A minibinder against a YpoC-like domain-containing protein

A tyrosine, offering both an aromatic face and a hydroxyl, stood about one helical turn from an aspartate in the target's binding site. The target was a YpoC-like domain-containing protein from Planococcaceae, and the binder was a 66-residue minibinder.

Target sequence: MHKLRNKAVKEVTQSGIEVYKKLLAHCRCALDEESFEPLNGAERLLFIEFSLSTYAAYRQLDELFSELKKIIARKRIEHKHLNK

Starting binder: MSLAAMKRLAQKGIEIVLFAGGADFMSRDQFDEFQQIARDLKAARSPAEVERANRMLESLFDRPPQ

Computed backbone of the complex, before any changes:
């Protein structure tokens, strides 16, 4: 039972990482902003990928999503005002 | 990590799309599919169903923005 739960946690965390990467790339393209990402995002993502089945990885990914959401919300407002 | 925690993480991905102005970045067909993914995630009863929803969301963004 432990191995099945740990496998499921790893797979959900891995799929979450892929979603994060796609969202970041998509938003950079759509907002024409190559440089935005959470602080130290690439290093934090490597830690997450190294430790996929751990609670620490989940927490770090959760923080990355929260920070990305804040950056996107701010950039969305800025682009809206600049565009009209 | 509980099923609820897995769903909470996946739900943040859904919220990011909405915060990014999802309808502005997607065709009508893409947005309809996105809404179905969100419903499937809410209804998910297993980690496998959560992973499936995440994979469908990931694949939605394999297409270039409109």
């Amino acid at each position: 039972m432990h191995k099945l739960r740990n496998k499921a946690v790893k797979e959900v965390t891995q799929s979450g990482i892929e979603v994060y990467k796609k969202l970041l790339a998509h938003c950079r393209c759509a907002l024409d902003e190559e440089s935005f990402e959470p602080l130290n995002g690439a290093e934090r993502l490597l830690f997450i990928e190294f430790s996929l089945s751990t609670y620490a990885a989940y927490r770090q990914l959760d923080e990355l999503f929260s920070e990305l959401k804040k950056i996107i919300a701010r950039k969305r407002i800025e682009h809206k005002h600049l565009n009209k | 990590m509980s099923l609820a925690a897995m769903k909470r993480l996946a739900q943040k991905g859904i919220e990011i799309v909405l915060f990014a102005g999802g309808a502005d970045f997607m065709s009508r067909d893409q947005f309809d599919e996105f809404q179905q993914i969100a419903r499937d995630l809410k209804a998910a009863r297993s980690p496998a169903e959560v992973e499936r929803a995440n994979r469908m969301l990931e694949s939605l963004f394999d297409r270039p923005p409109q």

All structures and binding effects described here were predicted by computation, not measured.

At the start, the binder's first helix ran past that pair, target Tyr58 and Asp62, toward Phe65 and Lys69. Its third helix followed the target from Ala8 to His26.

The first design put glutamate in place of Phe19 in the binder's first helix, and its predicted affinity was higher than that of the start. The phenylalanine had rested against target Lys69; the glutamate kept that contact and also reached Ala73. An acid plausibly suited the neighbouring lysine better, although no salt bridge appeared in this model. This became the current lead.

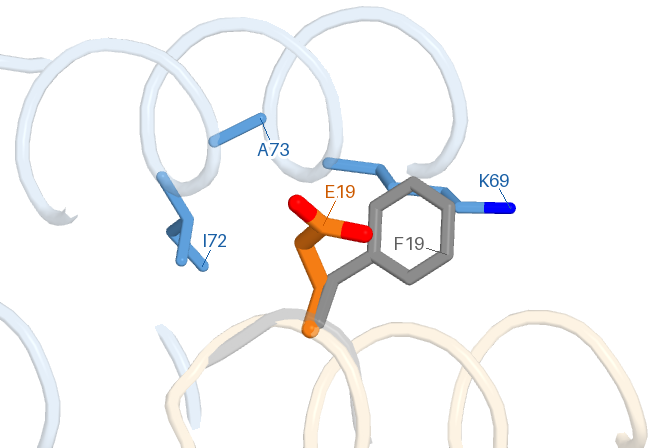
Glutamate (orange) in place of binder Phe19 (gray), with target Lys69, Ile72 and Ala73 in blue. Dashes in these pictures mark polar contacts in a single prediction; a bond that most other predictions lack is treated as absent in the text.

With lysine in place of Leu9, the binder ranked far worse than the current lead. The leucine had nestled among target Tyr58, Leu61, Asp62 and Phe65. The variant could not be placed reliably on the target, so its contacts were unknown, but burying a charge among mostly nonpolar side chains was a likely cost.

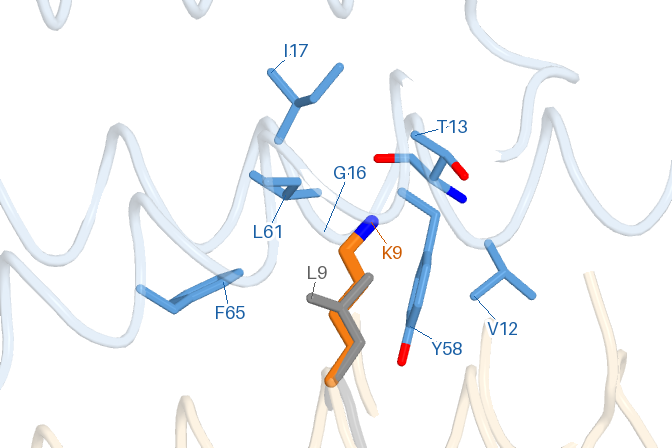
Lysine in place of binder Leu9, overlaid on the earlier pose near target Tyr58, Leu61 and Phe65.

Proline in place of Met1, threonine in place of Leu9 and serine in place of Glu58 were together predicted to boost binding. Pro1 kept the methionine's contacts with target Val9 and Tyr58, adding Tyr55 and a backbone hydrogen bond to Arg5. Thr9 gave up target Leu61 but stayed against Phe65 and hydrogen bonded to Tyr58 and Asp62. In the third helix, Ser58 removed a negative charge from beside target Glu18. The comparison could not apportion the credit, and all three mutations were carried forward.

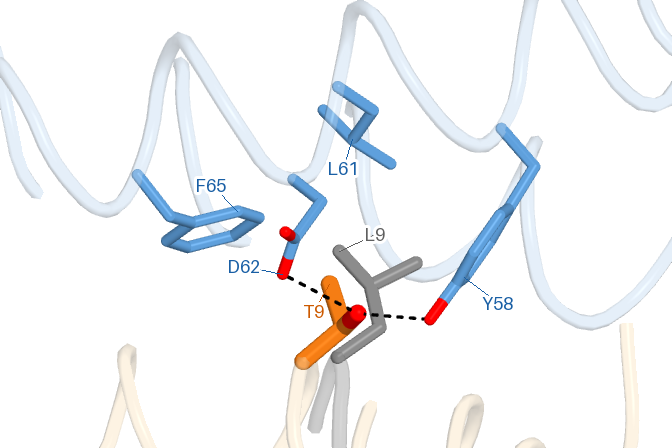
Threonine in place of binder Leu9, with target Tyr58, Leu61, Asp62 and Phe65.

Lysine in place of the binder's Thr9 scored far below the current lead. It lay against target Tyr58, Leu61, Asp62 and Phe65, but the threonine's hydrogen bonds were gone, as was the bond from binder Pro1 to target Arg5. No salt bridge to Asp62 formed in return, which suggested that this pocket accommodated a long, charged side chain poorly despite the nearby acid.

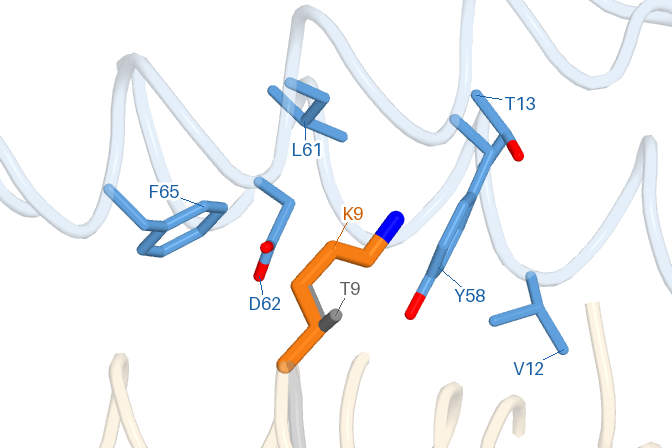
Lysine in place of binder Thr9, among target Tyr58, Leu61, Asp62 and Phe65.

Leucine in place of Phe61, in the binder's third helix, left predicted affinity about the same. Both side chains touched target Lys22, Leu23 and His26, and the variant added a backbone hydrogen bond to His26. Hydrophobic bulk apparently sufficed without an aromatic ring. The current lead kept Phe61.

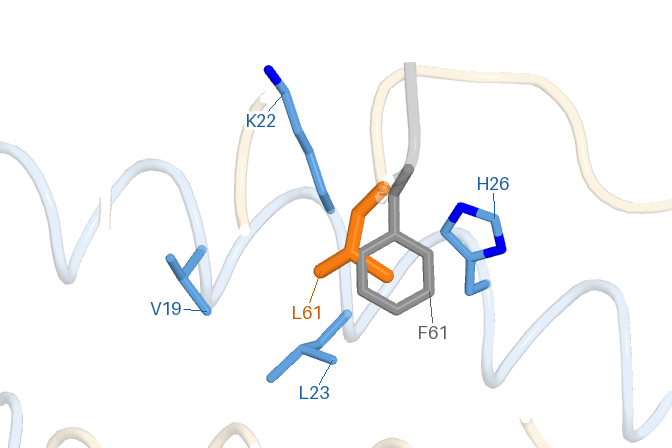
Leucine in place of binder Phe61, beside target Lys22, Leu23 and His26.

A design with isoleucine in place of both Gly22 and Glu51 ranked better. The glycine, in a binder loop, had made no lasting contact, whereas Ile22 lay on target His26 and Cys27. In the third helix, Ile51 covered target Glu11 and Val12 as the glutamate had, without setting one acid beside another. Binder Glu19 also gained a salt bridge to target Lys69. Added packing, relief of repulsion or both could have been responsible, and both isoleucines joined the current lead.

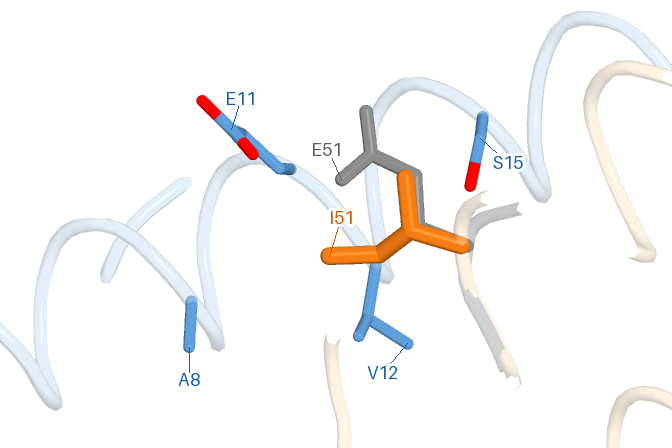
Isoleucine in place of binder Glu51, with target Ala8, Glu11, Val12 and Ser15.

Predicted affinity was lower with glutamine in place of the binder's Ile22. Where isoleucine had settled on target His26 and Cys27, glutamine only grazed His26 and Ala30. Nearby, binder Glu19 lost its salt bridge, and binder Ala20 and Phe25 parted from target Ile72 and Ala30, respectively. A nonpolar side chain here seemed to help seat the surrounding stretch, and Ile22 stayed.

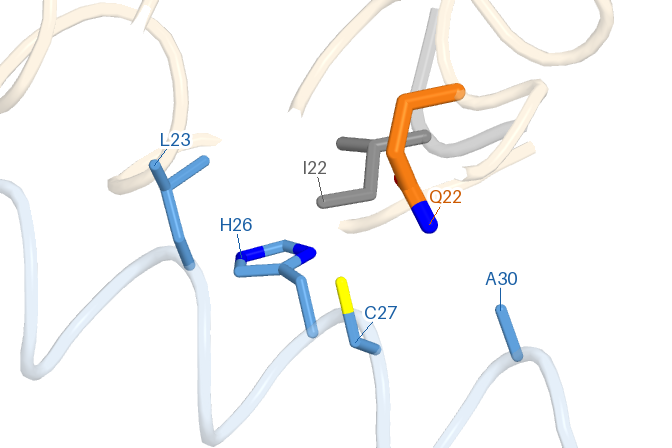
Glutamine in place of binder Ile22, near target His26, Cys27 and Ala30.

The next design combined aspartate in place of Ile16, valine in place of Ile22 and tryptophan in place of Asp62, and it scored far below the current lead. Ile16 had sat among target Leu23, Phe65, Leu68, Lys69 and Ile72; the aspartate kept only Lys69, forming a salt bridge with it. Val22 merely brushed target Leu23, and Trp62 leaned on target Lys22 without the former salt bridge. Binder Thr9 and Lys12 also lost their polar bonds to target Asp62. Stripping the hydrophobic patch of its partner was a plausible cause, but no mutation was tested alone.

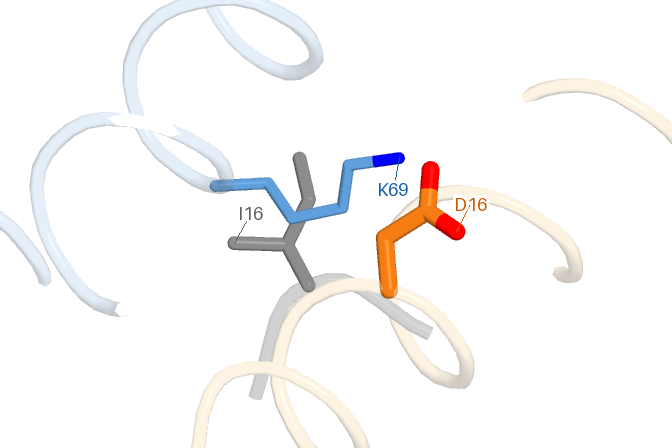
Aspartate in place of binder Ile16 near target Lys69, with the old binder overlaid on the new pose.

Tryptophan in place of Ser2, near the binder's amino terminus, was predicted to diminish binding. The serine had scarcely reached target Arg5. The tryptophan spread over target Val9, Tyr55 and Tyr58, but binder Pro1 lost exactly those partners. The large ring appeared to displace a neighbour from surface that was already covered.

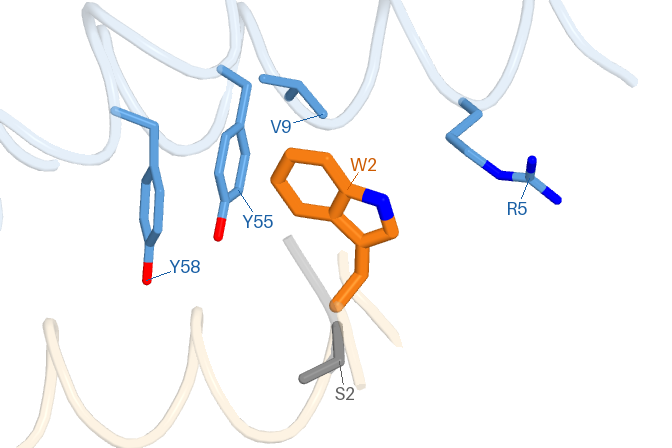
Tryptophan in place of binder Ser2, with target Arg5, Val9, Tyr55 and Tyr58.

With tyrosine in place of Asn54 in the third helix, the binder ranked about level with the current lead. The asparagine's hydrogen bond to target Ser15 disappeared, while the ring stayed against Ser15 and Val19 and added Gly16. Extra packing may have offset the lost bond. Asn54 was retained.

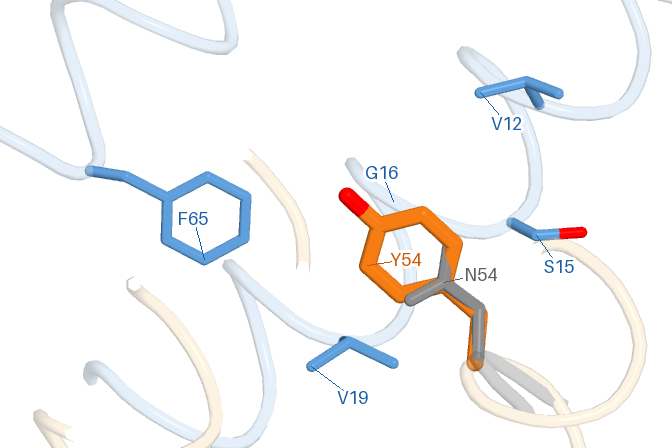
Tyrosine in place of binder Asn54, beside target Ser15, Gly16 and Val19.

Valine in place of Met6, in the binder's first helix, made little difference to predicted affinity. Methionine had touched target Val12, and valine reached Leu4 and Tyr58 as well, while binder Pro1 and Pro47 also picked up target Leu4. The contacts did not explain why no benefit followed, and Met6 remained.

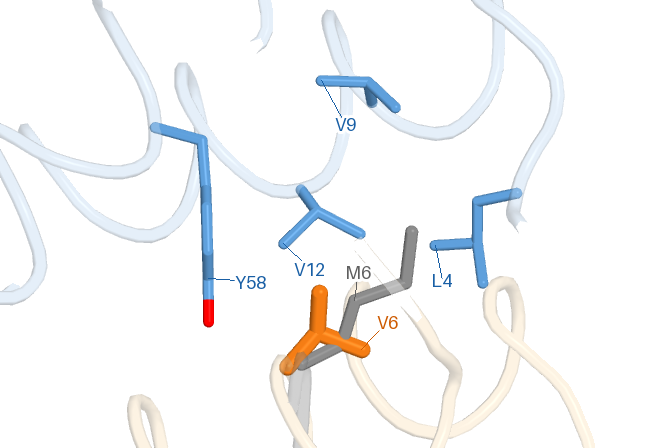
Valine in place of binder Met6, with target Leu4, Val9, Val12 and Tyr58.

Pairing glutamate in place of Gly13 with glutamine in place of Ile22 gave a binder that ranked far worse. Gly13 had only skimmed target Leu23 and Phe65, and the glutamate brought a charge against Val19 and Phe65. Gln22 hydrogen bonded to the backbone of target His26 but left Cys27, and binder Glu19 lost its salt bridge. Since glutamine alone had cost less, the acid on that nonpolar surface probably added to the damage.

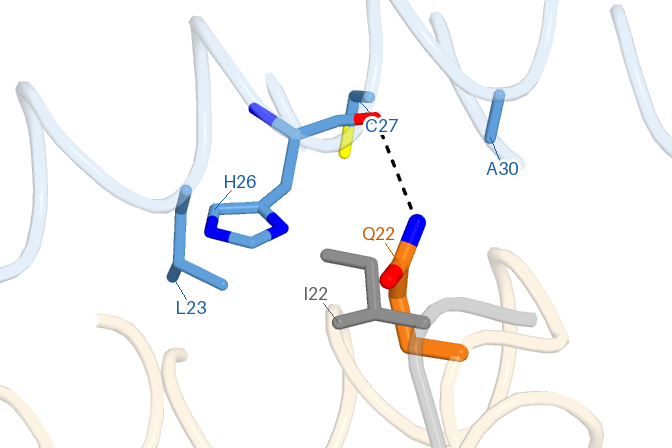
Glutamine in place of binder Ile22, with target Leu23, His26, Cys27 and Ala30.

Histidine in place of Thr9, asparagine in place of Ile51 and leucine in place of Asn54 together lowered predicted affinity. His9 kept a hydrogen bond to target Asp62 and reached Leu61, but lost the bond to Tyr58. Asn51 exchanged contact with target Val12 for a hydrogen bond to Ser15, while Leu54 stayed against Ser15 and Val19 without the old hydrogen bond. Each binder position gave something up, so the loss could not be assigned to any one, and none of the mutations was kept.

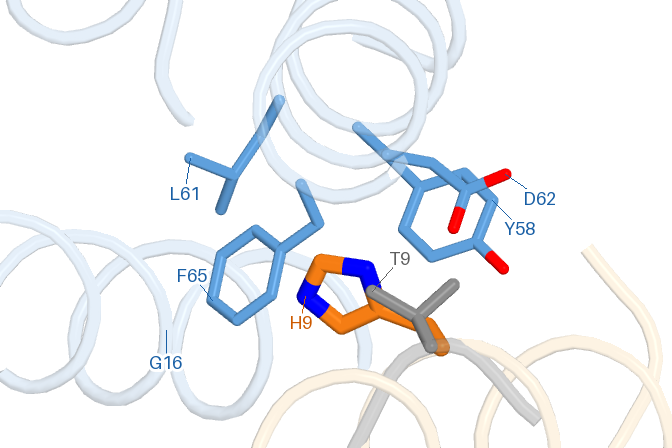
Histidine in place of binder Thr9, among target Tyr58, Leu61, Asp62 and Phe65.

On its own, asparagine in place of the binder's Thr9 scored below the current lead. It still touched target Tyr58 and Phe65 and hydrogen bonded to Asp62, but lacked threonine's bond to Tyr58 and its close packing with Asp62. Threonine's compact pairing of a hydroxyl and a methyl group seemed to match this mixed pocket better than an amide did.

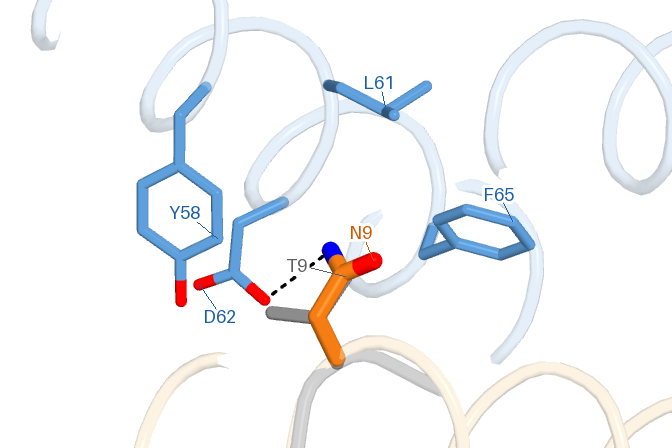
Asparagine in place of binder Thr9, with target Tyr58, Leu61, Asp62 and Phe65.

Predicted affinity held about steady with tryptophan in place of the binder's Ser58. The serine had been hydrogen bonding to target Lys22, whereas the indole lay along Glu18 and Lys22. Polar bonds and packing looked roughly interchangeable here, and the serine stayed.

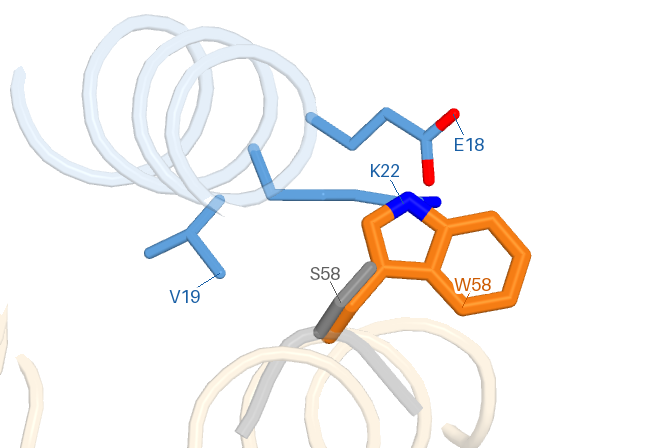
Tryptophan in place of binder Ser58, beside target Glu18, Val19 and Lys22.

Valine in place of Pro64, in the binder's carboxy-terminal tail, was predicted to boost binding. The proline had had no consistent partner, but valine settled against target His26. Binder Phe61 gained a backbone hydrogen bond to that histidine, and binder Gln66 reached target Cys29. Releasing proline's constraint on the backbone may have let the tail lie closer to the target. This design became the current lead.

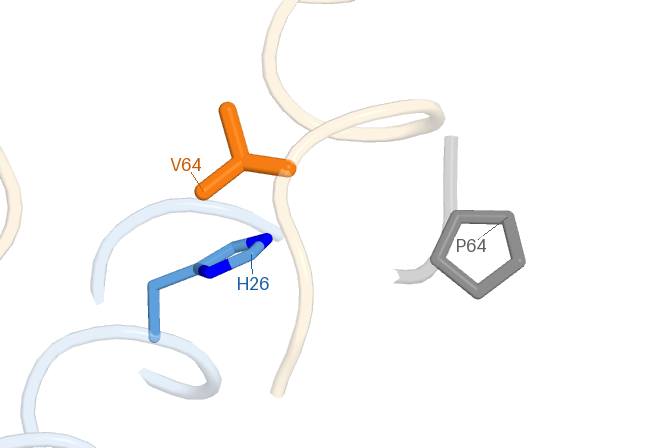
Valine in place of binder Pro64 near target His26, with the old binder overlaid on the new pose.

Glutamate in place of the binder's Ser58 restored the starting residue and scored about the same as the current lead, which kept its serine. Hydrogen bonding to target Lys22 gave way to contact with Glu18 and Val19. This tolerance hinted that the earlier gain owed more to binder Pro1, Thr9 or both than to Ser58, although other positions had changed since.

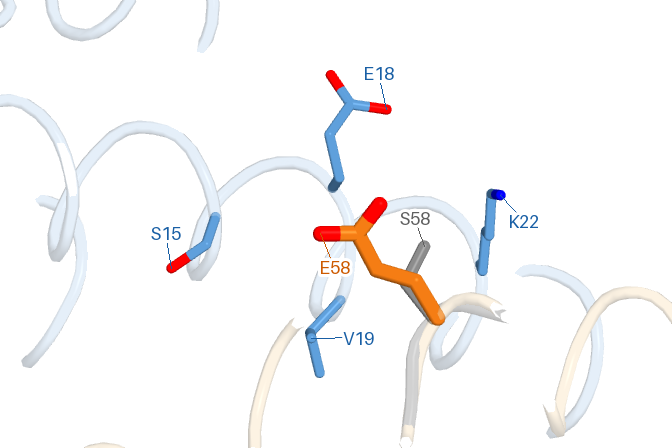
Glutamate in place of binder Ser58, with target Ser15, Glu18, Val19 and Lys22.

The best design overall carried Pro1, Thr9, Glu19, Ile22, Ile51, Ser58 and Val64. It ranked far better than the start, and its interface was predicted with confidence.

Final binder: PSLAAMKRTAQKGIEIVLEAGIADFMSRDQFDEFQQIARDLKAARSPAEVIRANRMLSSLFDRVPQ

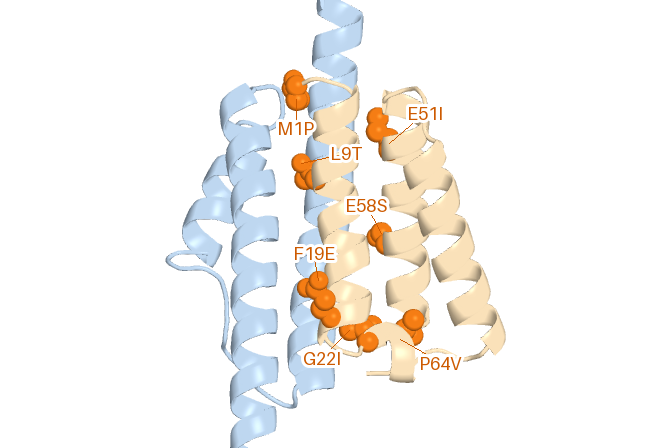
The final complex, with the target pale blue, the binder pale orange and the side chains that differ from the start as orange spheres.

The predictions favored a first helix with threonine at position 9, bonding to target Tyr58 and Asp62, and a hydrophobic residue at 16 against target Leu23, Phe65 and Leu68, though position 16 was only changed alongside others. Complementary charges flanked this core, with binder Lys12 meeting target Asp62, binder Glu15 and Glu19 meeting target Lys69, and binder Asp62 meeting target Lys22. The better designs also placed branched nonpolar side chains at binder positions 22 and 64, around target His26, and at 51, over target Glu11 and Val12. Binder positions 6, 54, 58 and 61 tolerated the single mutations tried. The predictions disfavored lysine or asparagine at 9, glutamine at 22, tryptophan at 2, and designs that turned an acid at 13 or 16 toward the nonpolar surface around target Phe65.